# Fitting a minibinder to an archaeal HTH asnC-type protein

The surface covered by this binder combines a strand, a neighbouring helix with both hydrophobic and charged side chains, and nearby loops. It belongs to an archaeal HTH asnC-type domain-containing protein. The binder had 68 residues and three helices, and the loop after its first helix paired with the target strand.

Target sequence: MKGFLDERDAAILTALKRDGRASTADIARKTRLPRVTVHDRIKKMRERGVIRGFTALEDYKKTGLPVTAFVFASYAQGQGVSQRKAALNASKVEGVCEAHLVSGEWDLLLKVRGASMEAIGSLVIDRLRAVPGIAKTLTVACFDTVNEEF

Starting binder: SEELRALVREFIRVARENANIVFSEELVLKLLDQQPNEEAALAYIRKMIRWFERRGREERRRRRRRRS

In silico complex, binder last:
Amino acid sequence: MKGFLDERDAAILTALKRDGRASTADIARKTRLPRVTVHDRIKKMRERGVIRGFTALEDYKKTGLPVTAFVFASYAQGQGVSQRKAALNASKVEGVCEAHLVSGEWDLLLKVRGASMEAIGSLVIDRLRAVPGIAKTLTVACFDTVNEEF
Amino acid sequence: SEELRALVREFIRVARENANIVFSEELVLKLLDQQPNEEAALAYIRKMIRWFERRGREERRRRRRRRS
């Protein structure tokens, strides 16, 4: 399909998803492609934005952010900001890891992390509710993360 | 202990009523395990109850001032 991944790019991405530190030599061996081909395709996928970046996956309990919560928020018109702009501004608040415009009864869904129950409280009450366009919130704390894909 | 669980349930109620934040008893007890002993856990949860009560009162005052 034009504009989508071909089989070689898909295979390279699969190898990188398993080990983001894999060398071009390791990927080339695993995919049975020349090293220069692997290098050039990764470079092109980065230039095209197919690969958005590389990162480390941390265990947030061990790095001091053990509390995860999801915040549902309603959008209020008449605050001089669009719904998309309100969500973008909310996403910039420290502790907000994800921000989504959702369908249904609520308008926004935010994933947040904090160091304590007080940190989550302060984030919601003092920061998120201060964002223009955010009205009501319902926050549900995550008592167990069964699986998390990245 | 019975005392700790009673306070945890009170905290959960206070967080819901004052901030619309839903904690589970399981989560709160797990986080309290980080305290060095039960006396410290009791002190901590009592502090959190007061914190959320105060913030709820402060937020309600702010909303009333904007109406006047």

All structures and outcomes here were computed, not measured. Each design was built on and compared with the template, the best binder so far. Mutations are always the binder's; residues numbered above 68 are the target's, and lower-numbered target residues are identified as such.

## 1. V22M/F23W/L31F/Y44F

V22 made backbone hydrogen bonds with T139 and A141, F23 lay against M117 and A141, L31 touched M117 and target V67, and Y44 grazed S116 and M117. The variant was predicted to be a weaker binder than the template.

M22 added L138, W23 added I120 and target V67, and F31 exchanged M117 for target P66, while F44 stayed peripheral. Enlarging several neighbours together may have crowded the interface.

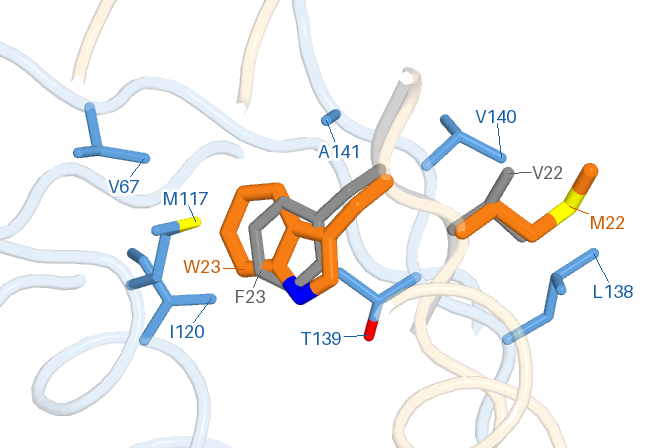
V22M and F23W beside target M117, I120 and L138 to A141, with old side chains gray, new ones orange and target residues blue. Dashes in these pictures mark polar contacts in a single prediction; the text counts only contacts that most of the models share.

## 2. A19V/E26K/R55Y

A19 rested on I125 and hydrogen-bonded through its backbone to R129, E26 brushed F143, and R55 formed a salt bridge with D126. With these mutations, predicted affinity slipped.

The binder could not be placed reliably, so no contacts explain the result. Tyrosine cannot replace arginine's charge, which is one possible cost.

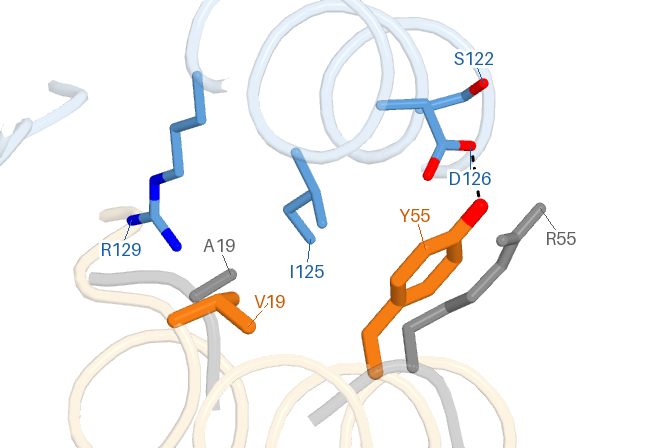
R55Y and A19V with target S122, I125, D126 and R129.

## 3. S24W/E26W/Q34K

S24 lay against F143, E26 only skimmed it, and Q34 just reached target P66. Modelled binding was impaired.

Again there was no trustworthy arrangement to inspect. Two tryptophans may have been too bulky where the loop enters helix 2.

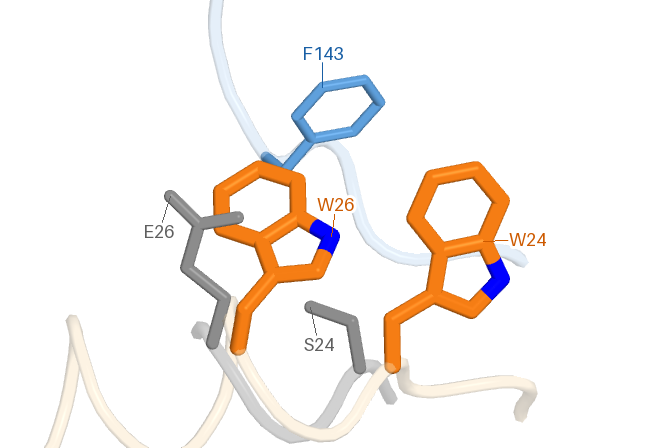
S24W and E26W near target F143.

## 4. L31F/M48Q

L31 in helix 2 contacted M117 and target V67, and M48 in helix 3 leaned on E118. Against the template, the prediction came out better, and this design took its place.

F31 kept both partners and added S116, while Q48 made only glancing contact. Y44 settled onto M117, F52 onto E118 and E59 onto I125, suggesting that helix 3 seated more closely. L31F had also been in design 1, so its value may depend on its neighbours, or M48Q may have supplied the gain.

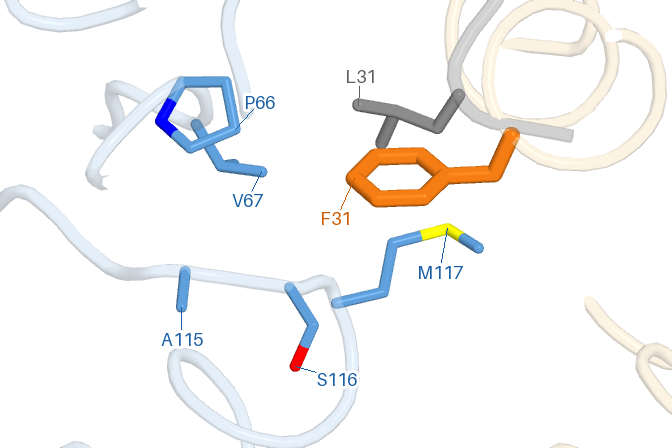
L31F with target P66, V67, A115, S116 and M117.

## 5. F11M/Y44R

Both F11 in helix 1 and Y44 in helix 3 covered M117. With this pair replaced, the binder appeared in the model to hold less tightly.

M11 scarcely reached M117, and R44 instead formed a salt bridge with E118, which lost its hydrogen bond to W51. The new ion pair probably could not repay the loss of two rings around the methionine.

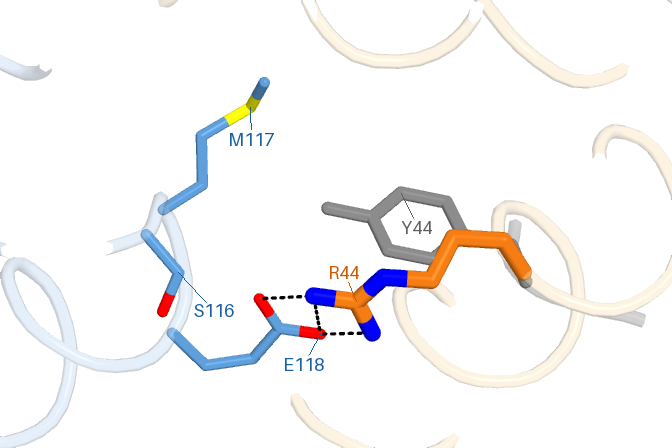
Y44R with target S116, M117 and E118.

## 6. A19W/F23Y/S24W

A19 sat on I125, F23 on M117 and A141, and S24 began the run beside F143. This variant was a far weaker binder by prediction.

No dependable complex emerged. Extra bulk in and around the pairing loop could have kept the backbones apart, though that is conjecture.

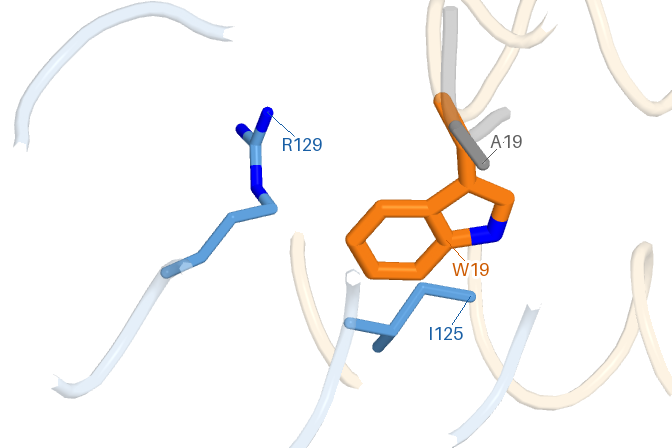
A19W with target I125 and R129.

## 7. V22I/E26Q/W51F/R55K

V22 touched V140 and E26 touched F143. W51 hydrogen-bonded to E118 and covered G121 and S122, while R55 paired with D126. Computed affinity climbed, and the design became the template.

I22 reached L138 with the strand pairing intact, and Q26 stayed on F143. F51 retained only E118, which now took a hydrogen bond from Q48. K55 kept the salt bridge and also lay against I125 and D126. Isoleucine suits strands, and lysine offers both a hydrocarbon stem and a charge, but no single mutation can be credited.

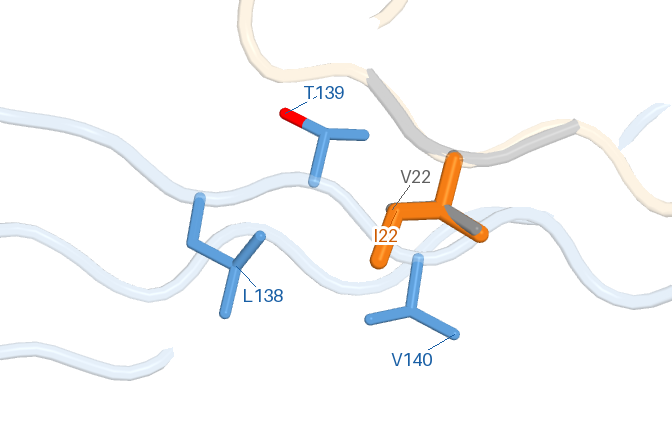
V22I with target L138, T139 and V140.

## 8. F23M/Q26M/K55E

F23 contacted M117 and A141, Q26 met F143, and K55 spanned I125 and D126. Predicted binding was severely impaired.

The model gave no reliable placement. Glutamate at 55 would be expected to repel D126, and losing the ring at 23 may have compounded that.

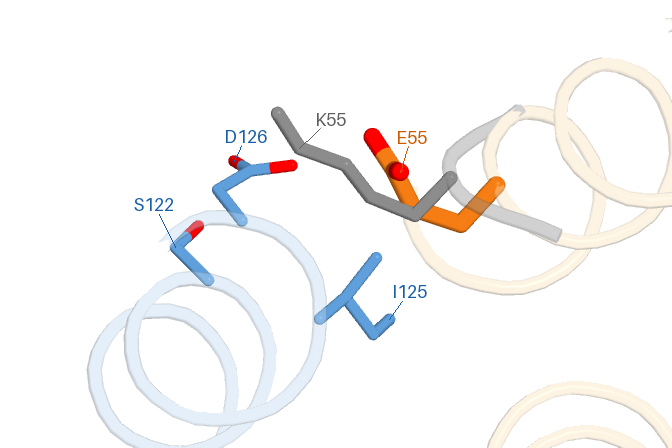
K55E with target S122, I125 and D126.

## 9. E58Q/R63E

E58 sat near the similarly charged D126, and R63 had no consistent partner. The comparison predicted equivalent binding, so the template was retained.

Q58 grazed D126 and E63 remained free. Any relief from repulsion may have been offset, since R62 lost its salt bridge with D126 and E59 its packing against R129.

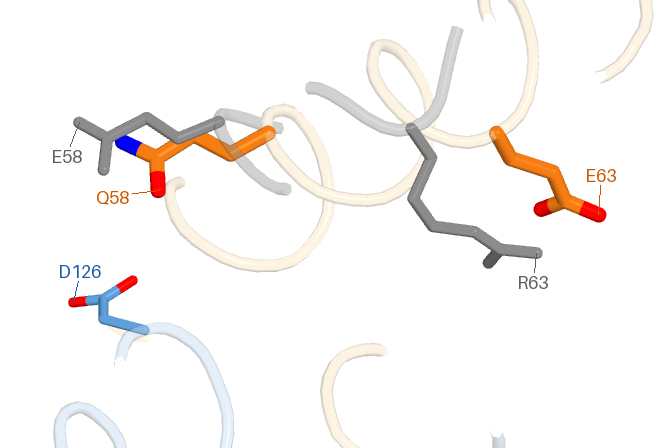
E58Q and R63E with target D126.

## 10. L27F/F51L/E59W

L27 rested on F143 and F51 on E118, while E59 touched I125 and formed a salt bridge with R129. With these changes, the modelled binder held much less tightly.

F27 added M117 and target V67, L51 stayed on E118, and W59 kept the packing but not the charge pair. The K30 hydrogen bond to the F143 backbone disappeared, as did the polar links from K47 and Q48 to E118. Added hydrophobic contact seemingly did not compensate.

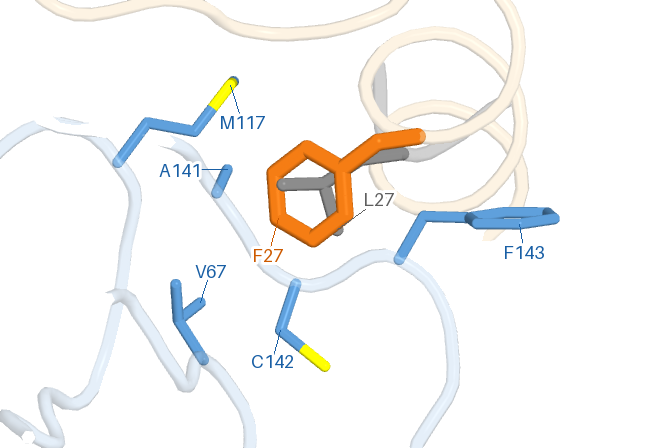
L27F with target V67, M117 and A141 to F143.

## 11. A19L/F51K/K55G

A19 and K55 both touched I125, K55 also bridged to D126, and F51 lay over E118. The variant was predicted to bind far more weakly than the template.

L19 kept alanine's contacts, and K51 gained a salt bridge with E118 as K47 lost its own. D126 lost both K55 and R62 as charge partners. Glycine, which also destabilizes helices, was a plausible culprit.

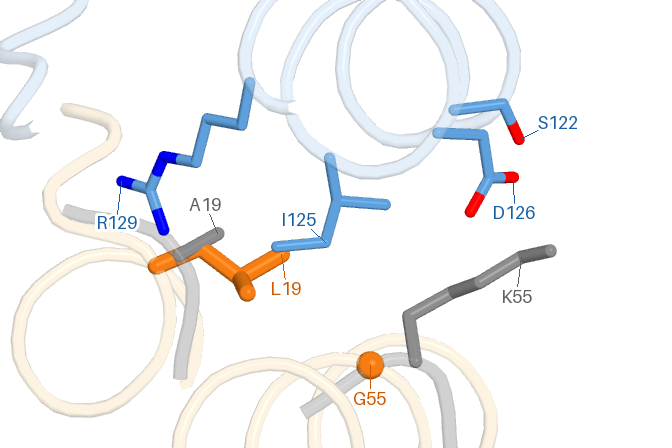
A19L and K55G with target S122, I125, D126 and R129.

## 12. L29N/K30Q/L32V

In helix 2, L29 and L32 had no lasting target contacts. K30 hydrogen-bonded to the F143 backbone but lay near target K61. Here predicted affinity rose, and all three mutations were carried forward.

Q30 preserved the hydrogen bond without the positive charge, so relieved repulsion is a reasonable explanation. N29 and V32 stayed off the target, although indirect effects cannot be excluded.

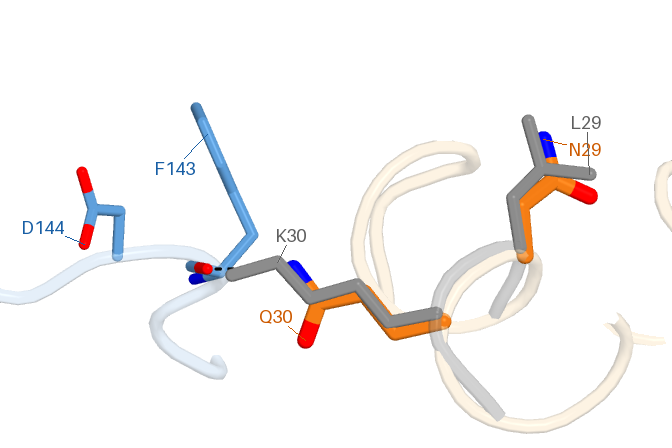
K30Q and L29N with target F143 and D144.

## 13. Q26V/L27Y/Q30W/E59D

Q26 and L27 flanked F143, Q30 bonded to its backbone, and E59 engaged I125 and R129. Binding was greatly impaired in the prediction.

V26 stayed on F143 and Y27 added M117 and A141, but W30 made no persistent contact. D59 kept the salt bridge while losing its packing on R129. The missing hydrogen bond and a ring at 27 could both have contributed.

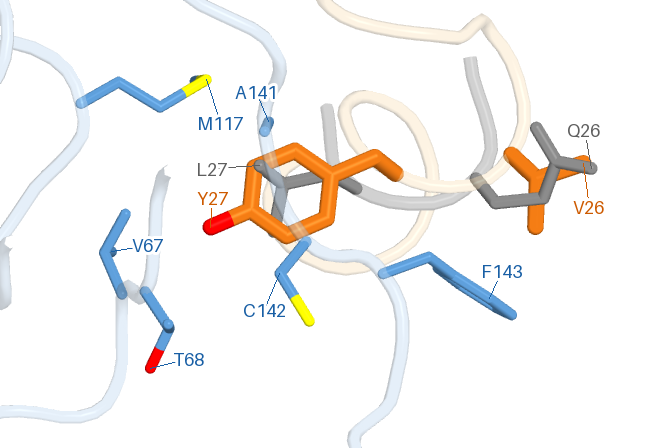
L27Y and Q26V with target V67, M117 and A141 to F143.

## 14. L27F/Q48R/K55R

L27 touched F143, Q48 hydrogen-bonded to E118, and K55 contacted I125 and D126. The computed result was far worse than the template.

F27 spread across M117, A141, C142, F143 and target V67, while V28 lost M117. R48 paired with E118 as K47 let go, and R55 kept D126 and bonded to S122 but left I125. As in designs 10 and 13, a ring at 27 gained contacts in a much poorer design, perhaps by disturbing the seating of helix 2.

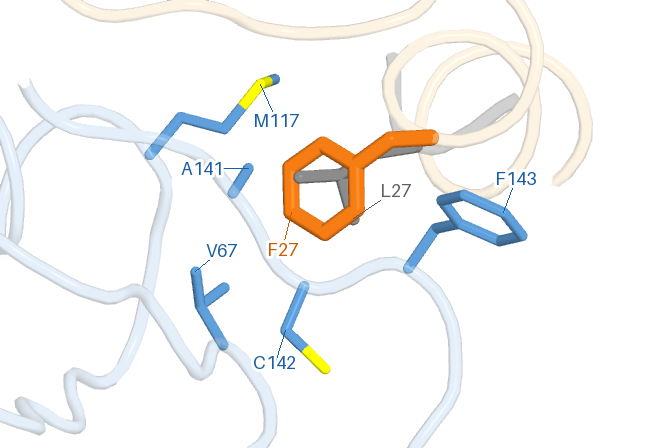
L27F with target V67, M117, A141, C142 and F143.

## 15. F11L/I22R/Q48E

F11 covered M117, I22 lay across L138 and V140, and Q48 bonded to E118. With this set, the binder was modelled as binding less tightly.

L11 and R22 kept those partners, and the strand pairing survived. E48 bonded to the E118 backbone but brought two acids together. That repulsion, or arginine's charge on a hydrophobic patch, may account for the decline.

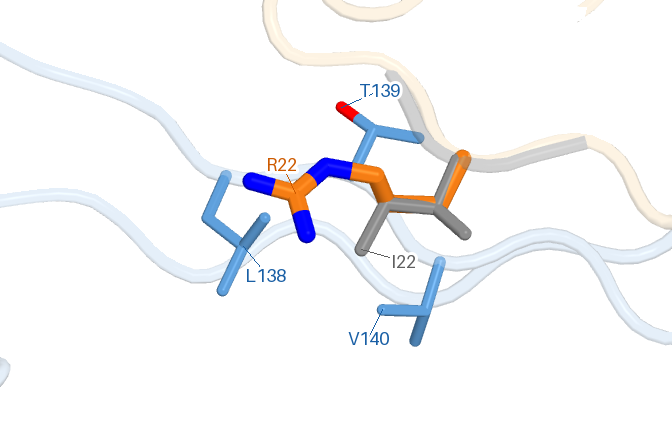
I22R with target L138, T139 and V140.

## 16. N18Q/Q26L/L27I/E59D

N18 grazed R129, Q26 and L27 contacted F143, and E59 met I125 and R129. This variant was predicted to be a weaker binder.

Q18 and L26 changed little, I27 added A141, and the shorter D59 again kept its salt bridge but not its packing on R129. K47 lost E118. These small shifts do not clearly explain the outcome.

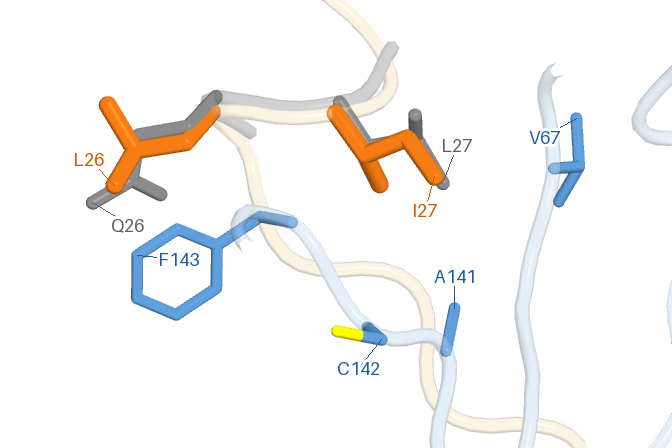
L27I and Q26L with target V67 and A141 to F143.

## What the target wants

Design 12 was best overall, combining L31F/M48Q, V22I/E26Q/W51F/R55K and L29N/K30Q/L32V. Its interface was modelled confidently, and its predicted binding was far better than at the start.

Final binder: SEELRALVREFIRVARENANIIFSEQLVNQFVDQQPNEEAALAYIRKQIRFFERKGREERRRRRRRRS

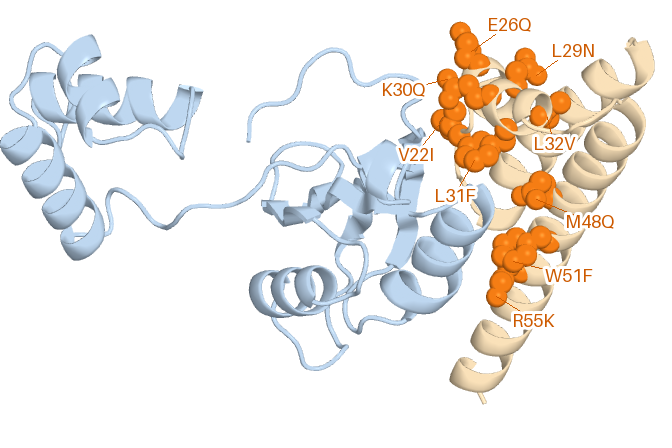
The final complex, with the target pale blue, the binder pale orange and side chains differing from the start as orange spheres.

The predictions favor a binder whose residues 20 to 22 pair with target T137 to A141, with isoleucine at 22 covering L138 and V140 and alanine at 19 beside I125. They favor a hydrophobic collar around M117, formed by F11, F23, V28, F31, Y44 and F52. Near F143, they favor leucine at 27 and a neutral hydrogen-bonding side chain at 30.

Along the target helix, the preferred chemistry was complementary: K47 and Q48 for E118, lysine at 55 for I125 and D126, and glutamate at 59 for R129.

The models argue against rings at 27, extra bulk at 19, 23 or 24, acids facing E118 or D126 from 48 or 55, and trading the cover on M117 for a salt bridge. Because mutations always came in groups, these preferences remain inferences, but additional contacts alone were repeatedly not enough to improve predicted binding.